User: Which surface of the Burkholderiales phage tail assembly chaperone does this nanobody cover?

Target: MFNLTPSETFKETVKIQVKTESGSWREESFTAIFQRSDEERRQELHNKPFAEVVEEFLVGWEMKDLQRMPVEFTPDNKAAFMRLPAAVRETAITYLRTNAGAKEKN

Starting nanobody: EVQLVESGGGLVQPGRSLTLSCAASGFTFITYSMGWYRQAPGKQRELVAAINSGGTNYADSVKGRFTISRDNAKNSIYLQMNSLRPEDTALYYCAAGPFLSDFLYWGQGTQVTVSS

Here is the predicted structure of the unmutated complex.
Amino acid sequence: MFNLTPSETFKETVKIQVKTESGSWREESFTAIFQRSDEERRQELHNKPFAEVVEEFLVGWEMKDLQRMPVEFTPDNKAAFMRLPAAVRETAITYLRTNAGAKEKN
Amino acid sequence: EVQLVESGGGLVQPGRSLTLSCAASGFTFITYSMGWYRQAPGKQRELVAAINSGGTNYADSVKGRFTISRDNAKNSIYLQMNSLRPEDTALYYCAAGPFLSDFLYWGQGTQVTVSS
Repeated sequence: MFNLTPSETFKETVKIQVKTESGSWREESFTAIFQRSDEERRQELHNKPFAEVVEEFLVGWEMKDLQRMPVEFTPDNKAAFMRLPAAVRETAITYLRTNAGAKEKN
Repeated sequence: EVQLVESGGGLVQPGRSLTLSCAASGFTFITYSMGWYRQAPGKQRELVAAINSGGTNYADSVKGRFTISRDNAKNSIYLQMNSLRPEDTALYYCAAGPFLSDFLYWGQGTQVTVSS
């Protein structure tokens, strides 16, 4: 089946470092929900700041906090996420790696 | 500066109810996780209930009896404690943590004593 829809989404696991109360680091992961981009856009993205990539292409997530409660994908929570430089970097790197290797449409 | 101020503790008889309040300031309230911990003499501090924008979590020992709630307009969380038992006697702390972090901020605590 041939799919021409540029707005198709896909899921990937992202691993990020989270700083604990004691000042040590813990690795956490979440499932990012990304919006696909077409080939022309993909070529442009390698020259864009990581924050711009995440702001445009991270469109959802499946994430739990350290208290095992769900973290809703809301504008406020996304803004808080965008203030975490390591999270933004790892999310953007994951998108760029997997979007470039995303399954082709027939 | 982040501040957490608990209130509502007191001496109550077994089977009665009590509501704790925690007023918060100094952070973006909606994006923080918040919760109630308690510590009885000679015991380790334990989580009672936690809340964020997406849900709640309860210790097994209080499920069905305690309810945590959040009022974003008042920057406050509450703990409704029903069917209180002597083993609920403890110093109750309000706690808060930034987005995706451990609880970093703690109130001074409010005492709940359940006895005849």

Advisor: It covers the target's loop around Asp65 to Val71, the helical stretch around Asp76 to Phe81, and a patch at Thr20, Glu21 and Arg26. All structures and outcomes here are computed predictions, not laboratory measurements. Numbering is sequential along each chain, without an antibody scheme. Mutated residues are the binder's, and the partners they touch are the target's.

User: In CDR3, Phe99 nestles among Trp61, Val71, Asn77, Ala80, Phe81 and Leu84. What does F99I do to binding?

Advisor: It weakens predicted binding, so the starting design remains the running best. The variant cannot be placed reliably, but this largely hydrophobic pocket probably suits a phenyl ring better than a smaller, branched chain.

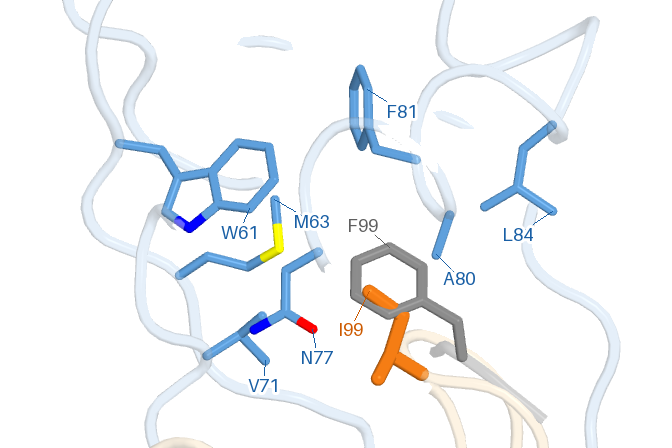
F99I is shown with the old side chain gray, the new orange, and target residues including Trp61, Val71 and Phe81 blue. Dashes in these pictures mark polar contacts in a single prediction; the text follows the consensus of the predictions, so the two can differ.

User: Neighboring Pro98 has no stable partner. Briefly, P98L and binding?

Advisor: A large predicted improvement, and the mutation is kept. Leu98 reaches Leu84, while binder Ser33 and the Met34 backbone gain hydrogen bonds to Gln67, although two others are lost. Added hydrophobic contact and a freer backbone may both help.

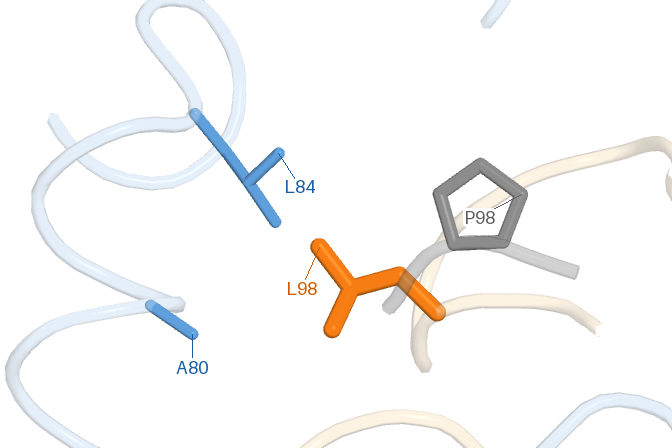
P98L is shown with target Ala80 and Leu84.

User: Ser101 in CDR3 only grazes Glu28 and Leu66. Where does S101V stand against the running best?

Advisor: Far behind in predicted binding, so it is dropped. No dependable pose emerges, leaving no contacts to explain the loss.

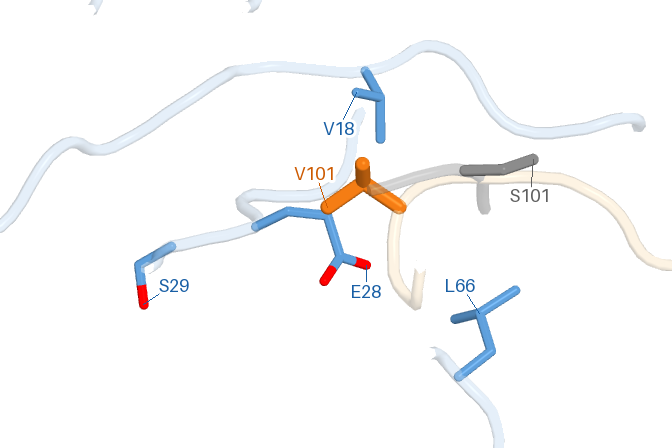
S101V is overlaid on the earlier design's pose near target Val18, Glu28 and Leu66.

User: Ser33 in CDR1 hydrogen bonds to Asp65 and Gln67. Would S33Y be an upgrade?

Advisor: No, a predicted downgrade, and serine stays. Tyrosine lies against Asp65, Leu66 and Gln67 but makes neither hydrogen bond, suggesting that bulk cannot replace a well-placed hydroxyl.

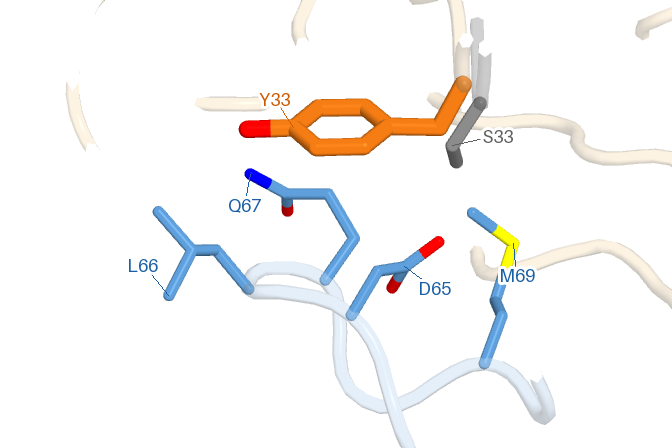
S33Y is shown with target Asp65, Leu66 and Gln67.

User: Does S33T, replacing that same serine, leave binding unchanged?

Advisor: No, predicted binding goes up, and Thr33 is carried forward. It retains the hydrogen bond to Asp65, though not to Gln67, while binder Thr31 gains contact with Asn77 and binder Leu98 with Ala80. Threonine probably preserves the hydroxyl's short reach while adjusting the fit nearby.

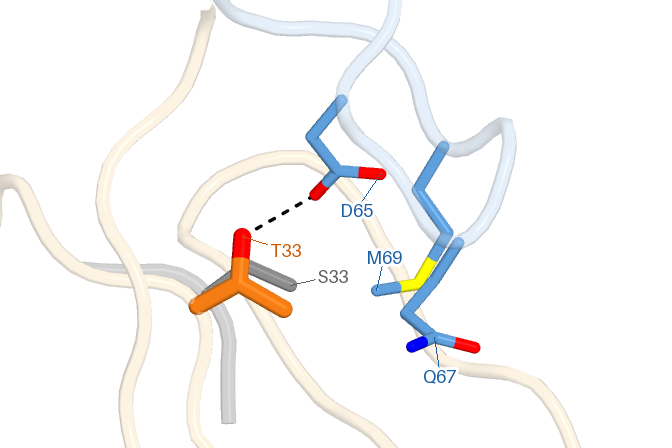
S33T is shown with target Asp65, Gln67 and Met69.

User: Leu104 in CDR3 now lacks a consistent partner. What does L104K do?

Advisor: Nothing notable; predicted binding holds steady, and leucine stays. Lysine finds no regular partner either. Contacts appear elsewhere, including a salt bridge from binder Arg45 to Glu21, without evident benefit.

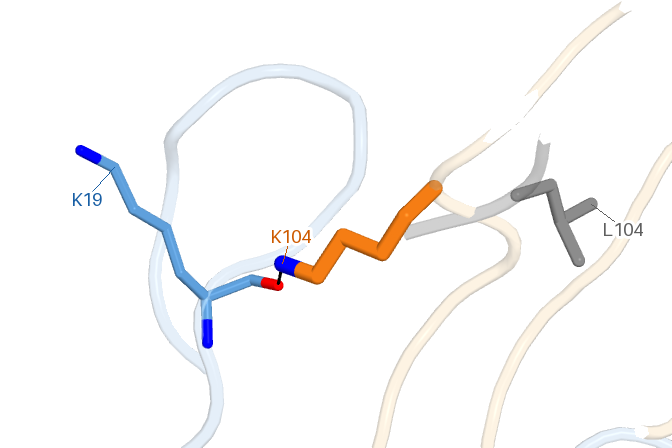
L104K is shown with target Lys19.

User: Thr31 in CDR1 rests against Asp76, Asn77 and Ala80. Briefly, T31I and binding?

Advisor: Predicted binding is greatly impaired, so threonine stays. Isoleucine keeps Asp76 and Ala80 but loses Asn77, and binder Asn52 loses its hydrogen bond to Asp65. The larger side chain may shift the binder against the helix.

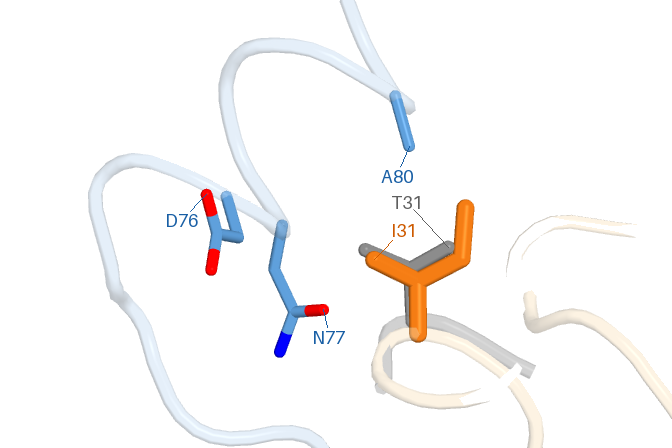
T31I is shown with target Asp76, Asn77 and Ala80.

User: This step combines I51L, F99W, S101Y and D102T. Ile51 in CDR2 brushes Met69, Phe99 fills its pocket, Ser101 skims Leu66, and Asp102 in CDR3 touches Thr20 and forms a salt bridge with Arg26. Where does the variant stand?

Advisor: Far behind the running best in the prediction, and nothing is kept. There is no trustworthy pose. Pocket crowding or a lost salt bridge could contribute, but no mutation can be singled out.

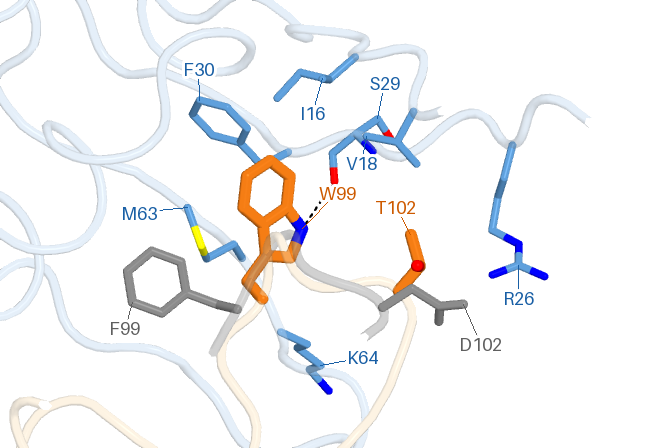
F99W and D102T are shown with target residues including Val18, Arg26 and Met63.

User: Suppose I30L, T31I, D102P and L104I go in together. Ile30 in CDR1 touches Asp76, Thr31 meets the helix, Asp102 pairs with Arg26, and Leu104 is unengaged. Is that an upgrade?

Advisor: No, a large predicted downgrade, and the set is discarded. Leu30 scarcely reaches Asp76, Ile31 misses Asn77, Pro102 meets Lys19 and Thr20 without the salt bridge, and Ile104 grazes Glu21. T31I is a plausible contributor, given its effect alone.

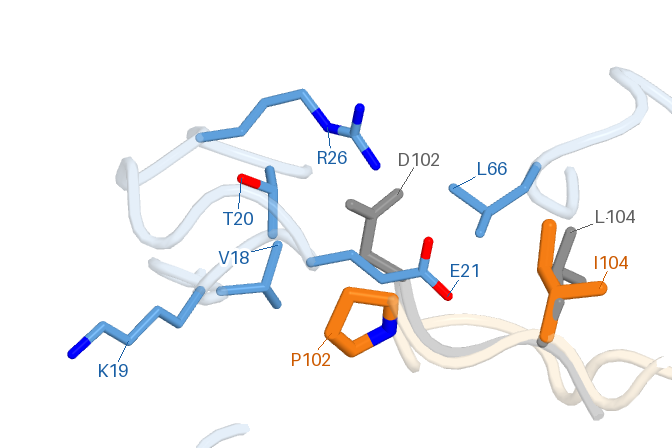
D102P and L104I are shown with target Lys19, Thr20, Glu21 and Arg26.

User: Thr31 has its helix contacts, Ser101 skims Leu66, and CDR3's Gly97 and Leu104 lack stable partners. Does combining T31V, G97Q, S101V and L104K leave binding unchanged?

Advisor: No, predicted binding rises, and all four are kept. Val31 holds Asp76, Asn77 and Ala80, Gln97 reaches Leu66, Val101 meets Leu84, and the Lys104 backbone hydrogen bonds to Glu21. Broader CDR3 contact may explain the gain, but credit belongs to the set. Since S101V alone fares badly in an earlier design, its effect seems to depend on context.

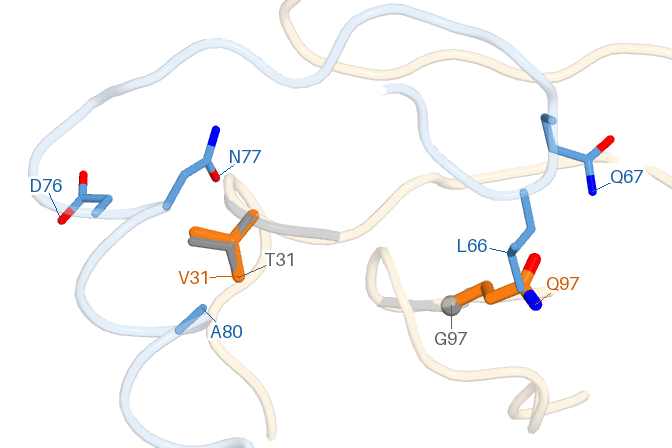
T31V and G97Q are shown with target Leu66, Gln67, Asp76, Asn77 and Ala80.

User: Asp102 now touches Thr20, hydrogen bonds to the Glu21 backbone and pairs with Arg26. What does D102Y do?

Advisor: It strengthens predicted binding and joins the running best. Tyrosine spans Val18, Thr20, Arg26, Glu28 and Leu66 and hydrogen bonds to Glu28, while binder Gln97 gains a hydrogen bond to Gln67. A broad ring with a polar tip apparently outweighs the salt bridge.

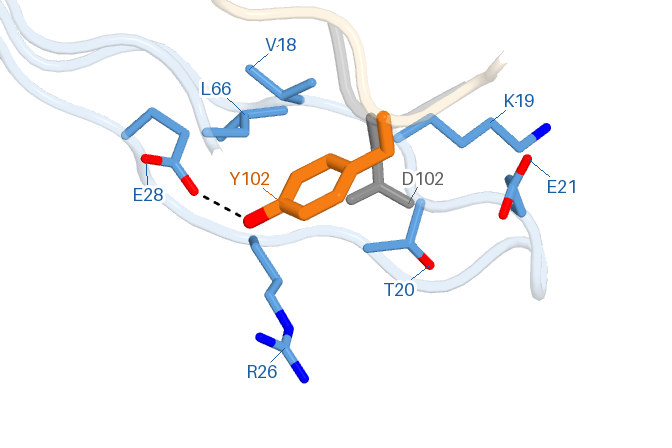
D102Y is shown with target Val18, Thr20, Arg26, Glu28 and Leu66.

User: Ile51 only brushes Met69. Briefly, I51W and binding?

Advisor: It impairs predicted binding and is dropped. Tryptophan engages Met69 no further, and binder Ala50 loses contact with Gln67. The bulk may disturb CDR2, though the contacts explain little.

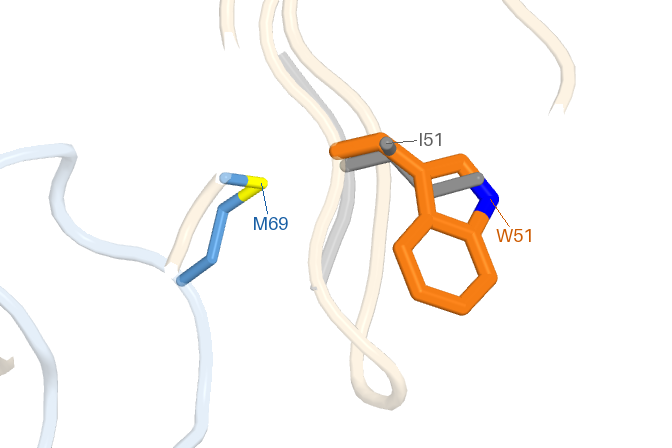
I51W is shown with target Met69.

User: Gly54 in CDR2 lies just within reach of Pro70. Where does G54V stand?

Advisor: Level with the running best in predicted binding, so glycine stays. Valine meets Pro70 and Glu72, and binder Lys104 gains a salt bridge to Glu21, but binder Asn57 loses Met69. These changes may cancel.

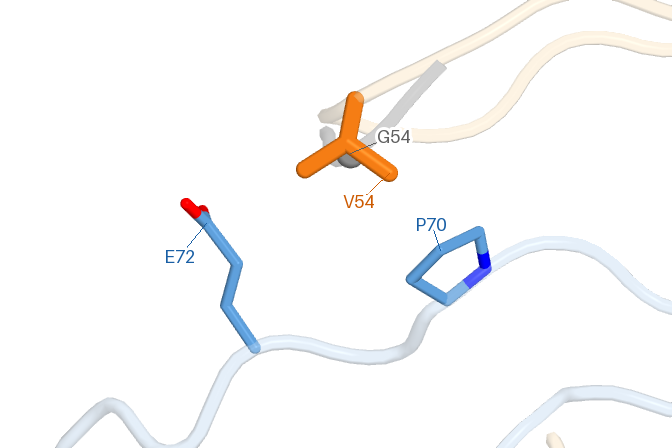
G54V is shown with target Pro70 and Glu72.

User: Gly55 in CDR2 grazes Met69, Leu100 in CDR3 touches Met63, Phe81 and Leu84, Val101 meets Leu84, and Tyr102 spans the target's strands. Would G55R, L100I, V101Y and Y102K together be an upgrade?

Advisor: No, a steep predicted downgrade, and none is kept. Arg55 meets Met69 and Pro70, Ile100 trades Phe81 and Leu84 for Glu28, and Tyr101 touches Val18 and Leu84. Lys102 sits against Leu66 and the likewise positive Arg26. Repulsion and poorer hydrophobic fit are plausible causes that this step cannot separate.

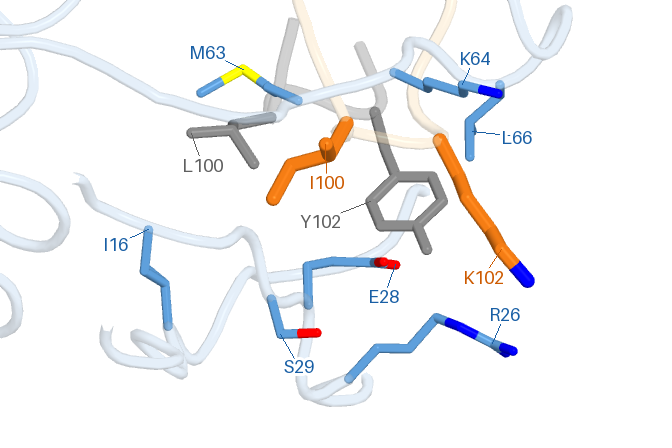
L100I and Y102K are shown with target Arg26, Glu28, Met63 and Leu66.

User: Val31 sits on the helix, Thr33 bonds to Asp65 and touches Gln67, Val101 meets Leu84, and Tyr102 covers the strands. Do V31I, T33S, V101S and Y102D together leave binding unchanged?

Advisor: No, predicted binding falls sharply, and the running best stands. Ile31 loses Asn77, Ser33 keeps only the Asp65 bond, Ser101 skims Val18 and Leu66, and Asp102 regains its salt bridge but covers less. Undoing earlier gains while adding Ile31 probably accounts for it.

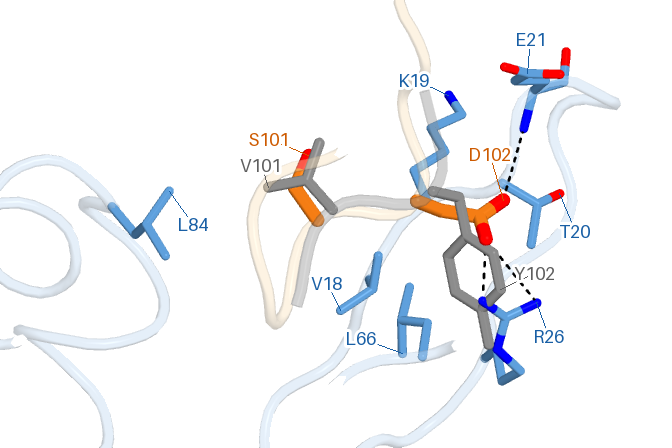
Y102D and V101S are shown with target Val18, Thr20, Arg26 and Leu84.

User: Leu100 lies against Met63, Phe81 and Leu84. What does L100D do?

Advisor: It greatly weakens predicted binding, so leucine stays. The variant has no reliable placement, but burying a carboxylate among these nonpolar residues is likely to be costly.

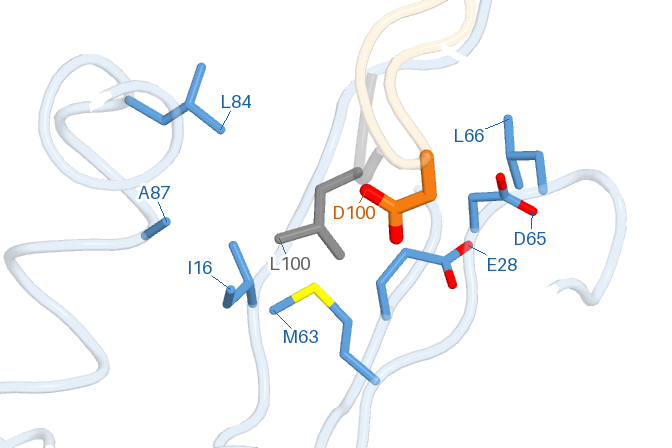
L100D is shown with target residues including Met63, Asp65 and Leu84.

User: Which design is best overall, and what does this target want?

Advisor: The best carries T31V, T33T's parent change S33T, G97Q, P98L, S101V, D102Y and L104K. Its predicted binding is far better than the starting design's, with a confidently modelled interface.

Best design: EVQLVESGGGLVQPGRSLTLSCAASGFTFIVYTMGWYRQAPGKQRELVAAINSGGTNYADSVKGRFTISRDNAKNSIYLQMNSLRPEDTALYYCAAQLFLVYFKYWGQGTQVTVSS

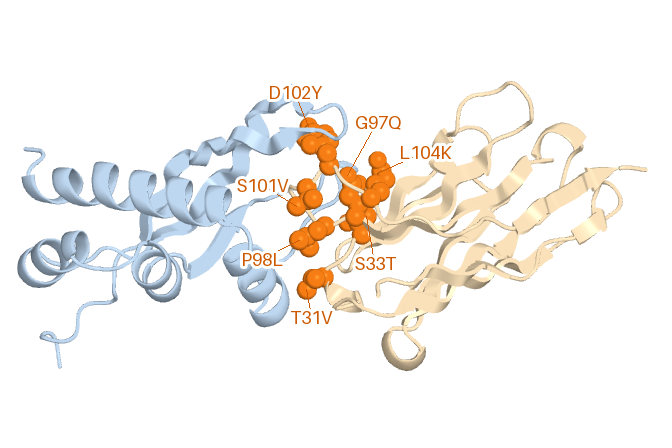
The whole final complex shows the target pale blue, the binder pale orange, and side chains that differ from the start as orange spheres.

The predictions favor a hydrophobic CDR3 core, with binder Phe99 in the pocket by target Val71, Ala80 and Phe81, Leu100 against target Met63, Phe81 and Leu84, and Leu98 on target Leu84. At binder position 102 they favor tyrosine, which covers the strands and hydrogen bonds to target Glu28.

The target's loop appears to suit compact polar partners, with binder Thr33 and Asn52 both bonding to target Asp65. Binder position 31 seems to need a small branched side chain, threonine or valine, against the helix. Binder Val31, Gln97, Val101 and Lys104 are supported as an improvement only as a group.

On the binder, the predictions disfavor isoleucine at 31 or 99, tyrosine at 33, tryptophan at 51 and aspartate at 100. Less certainly, they argue against placing a positive charge beside target Arg26.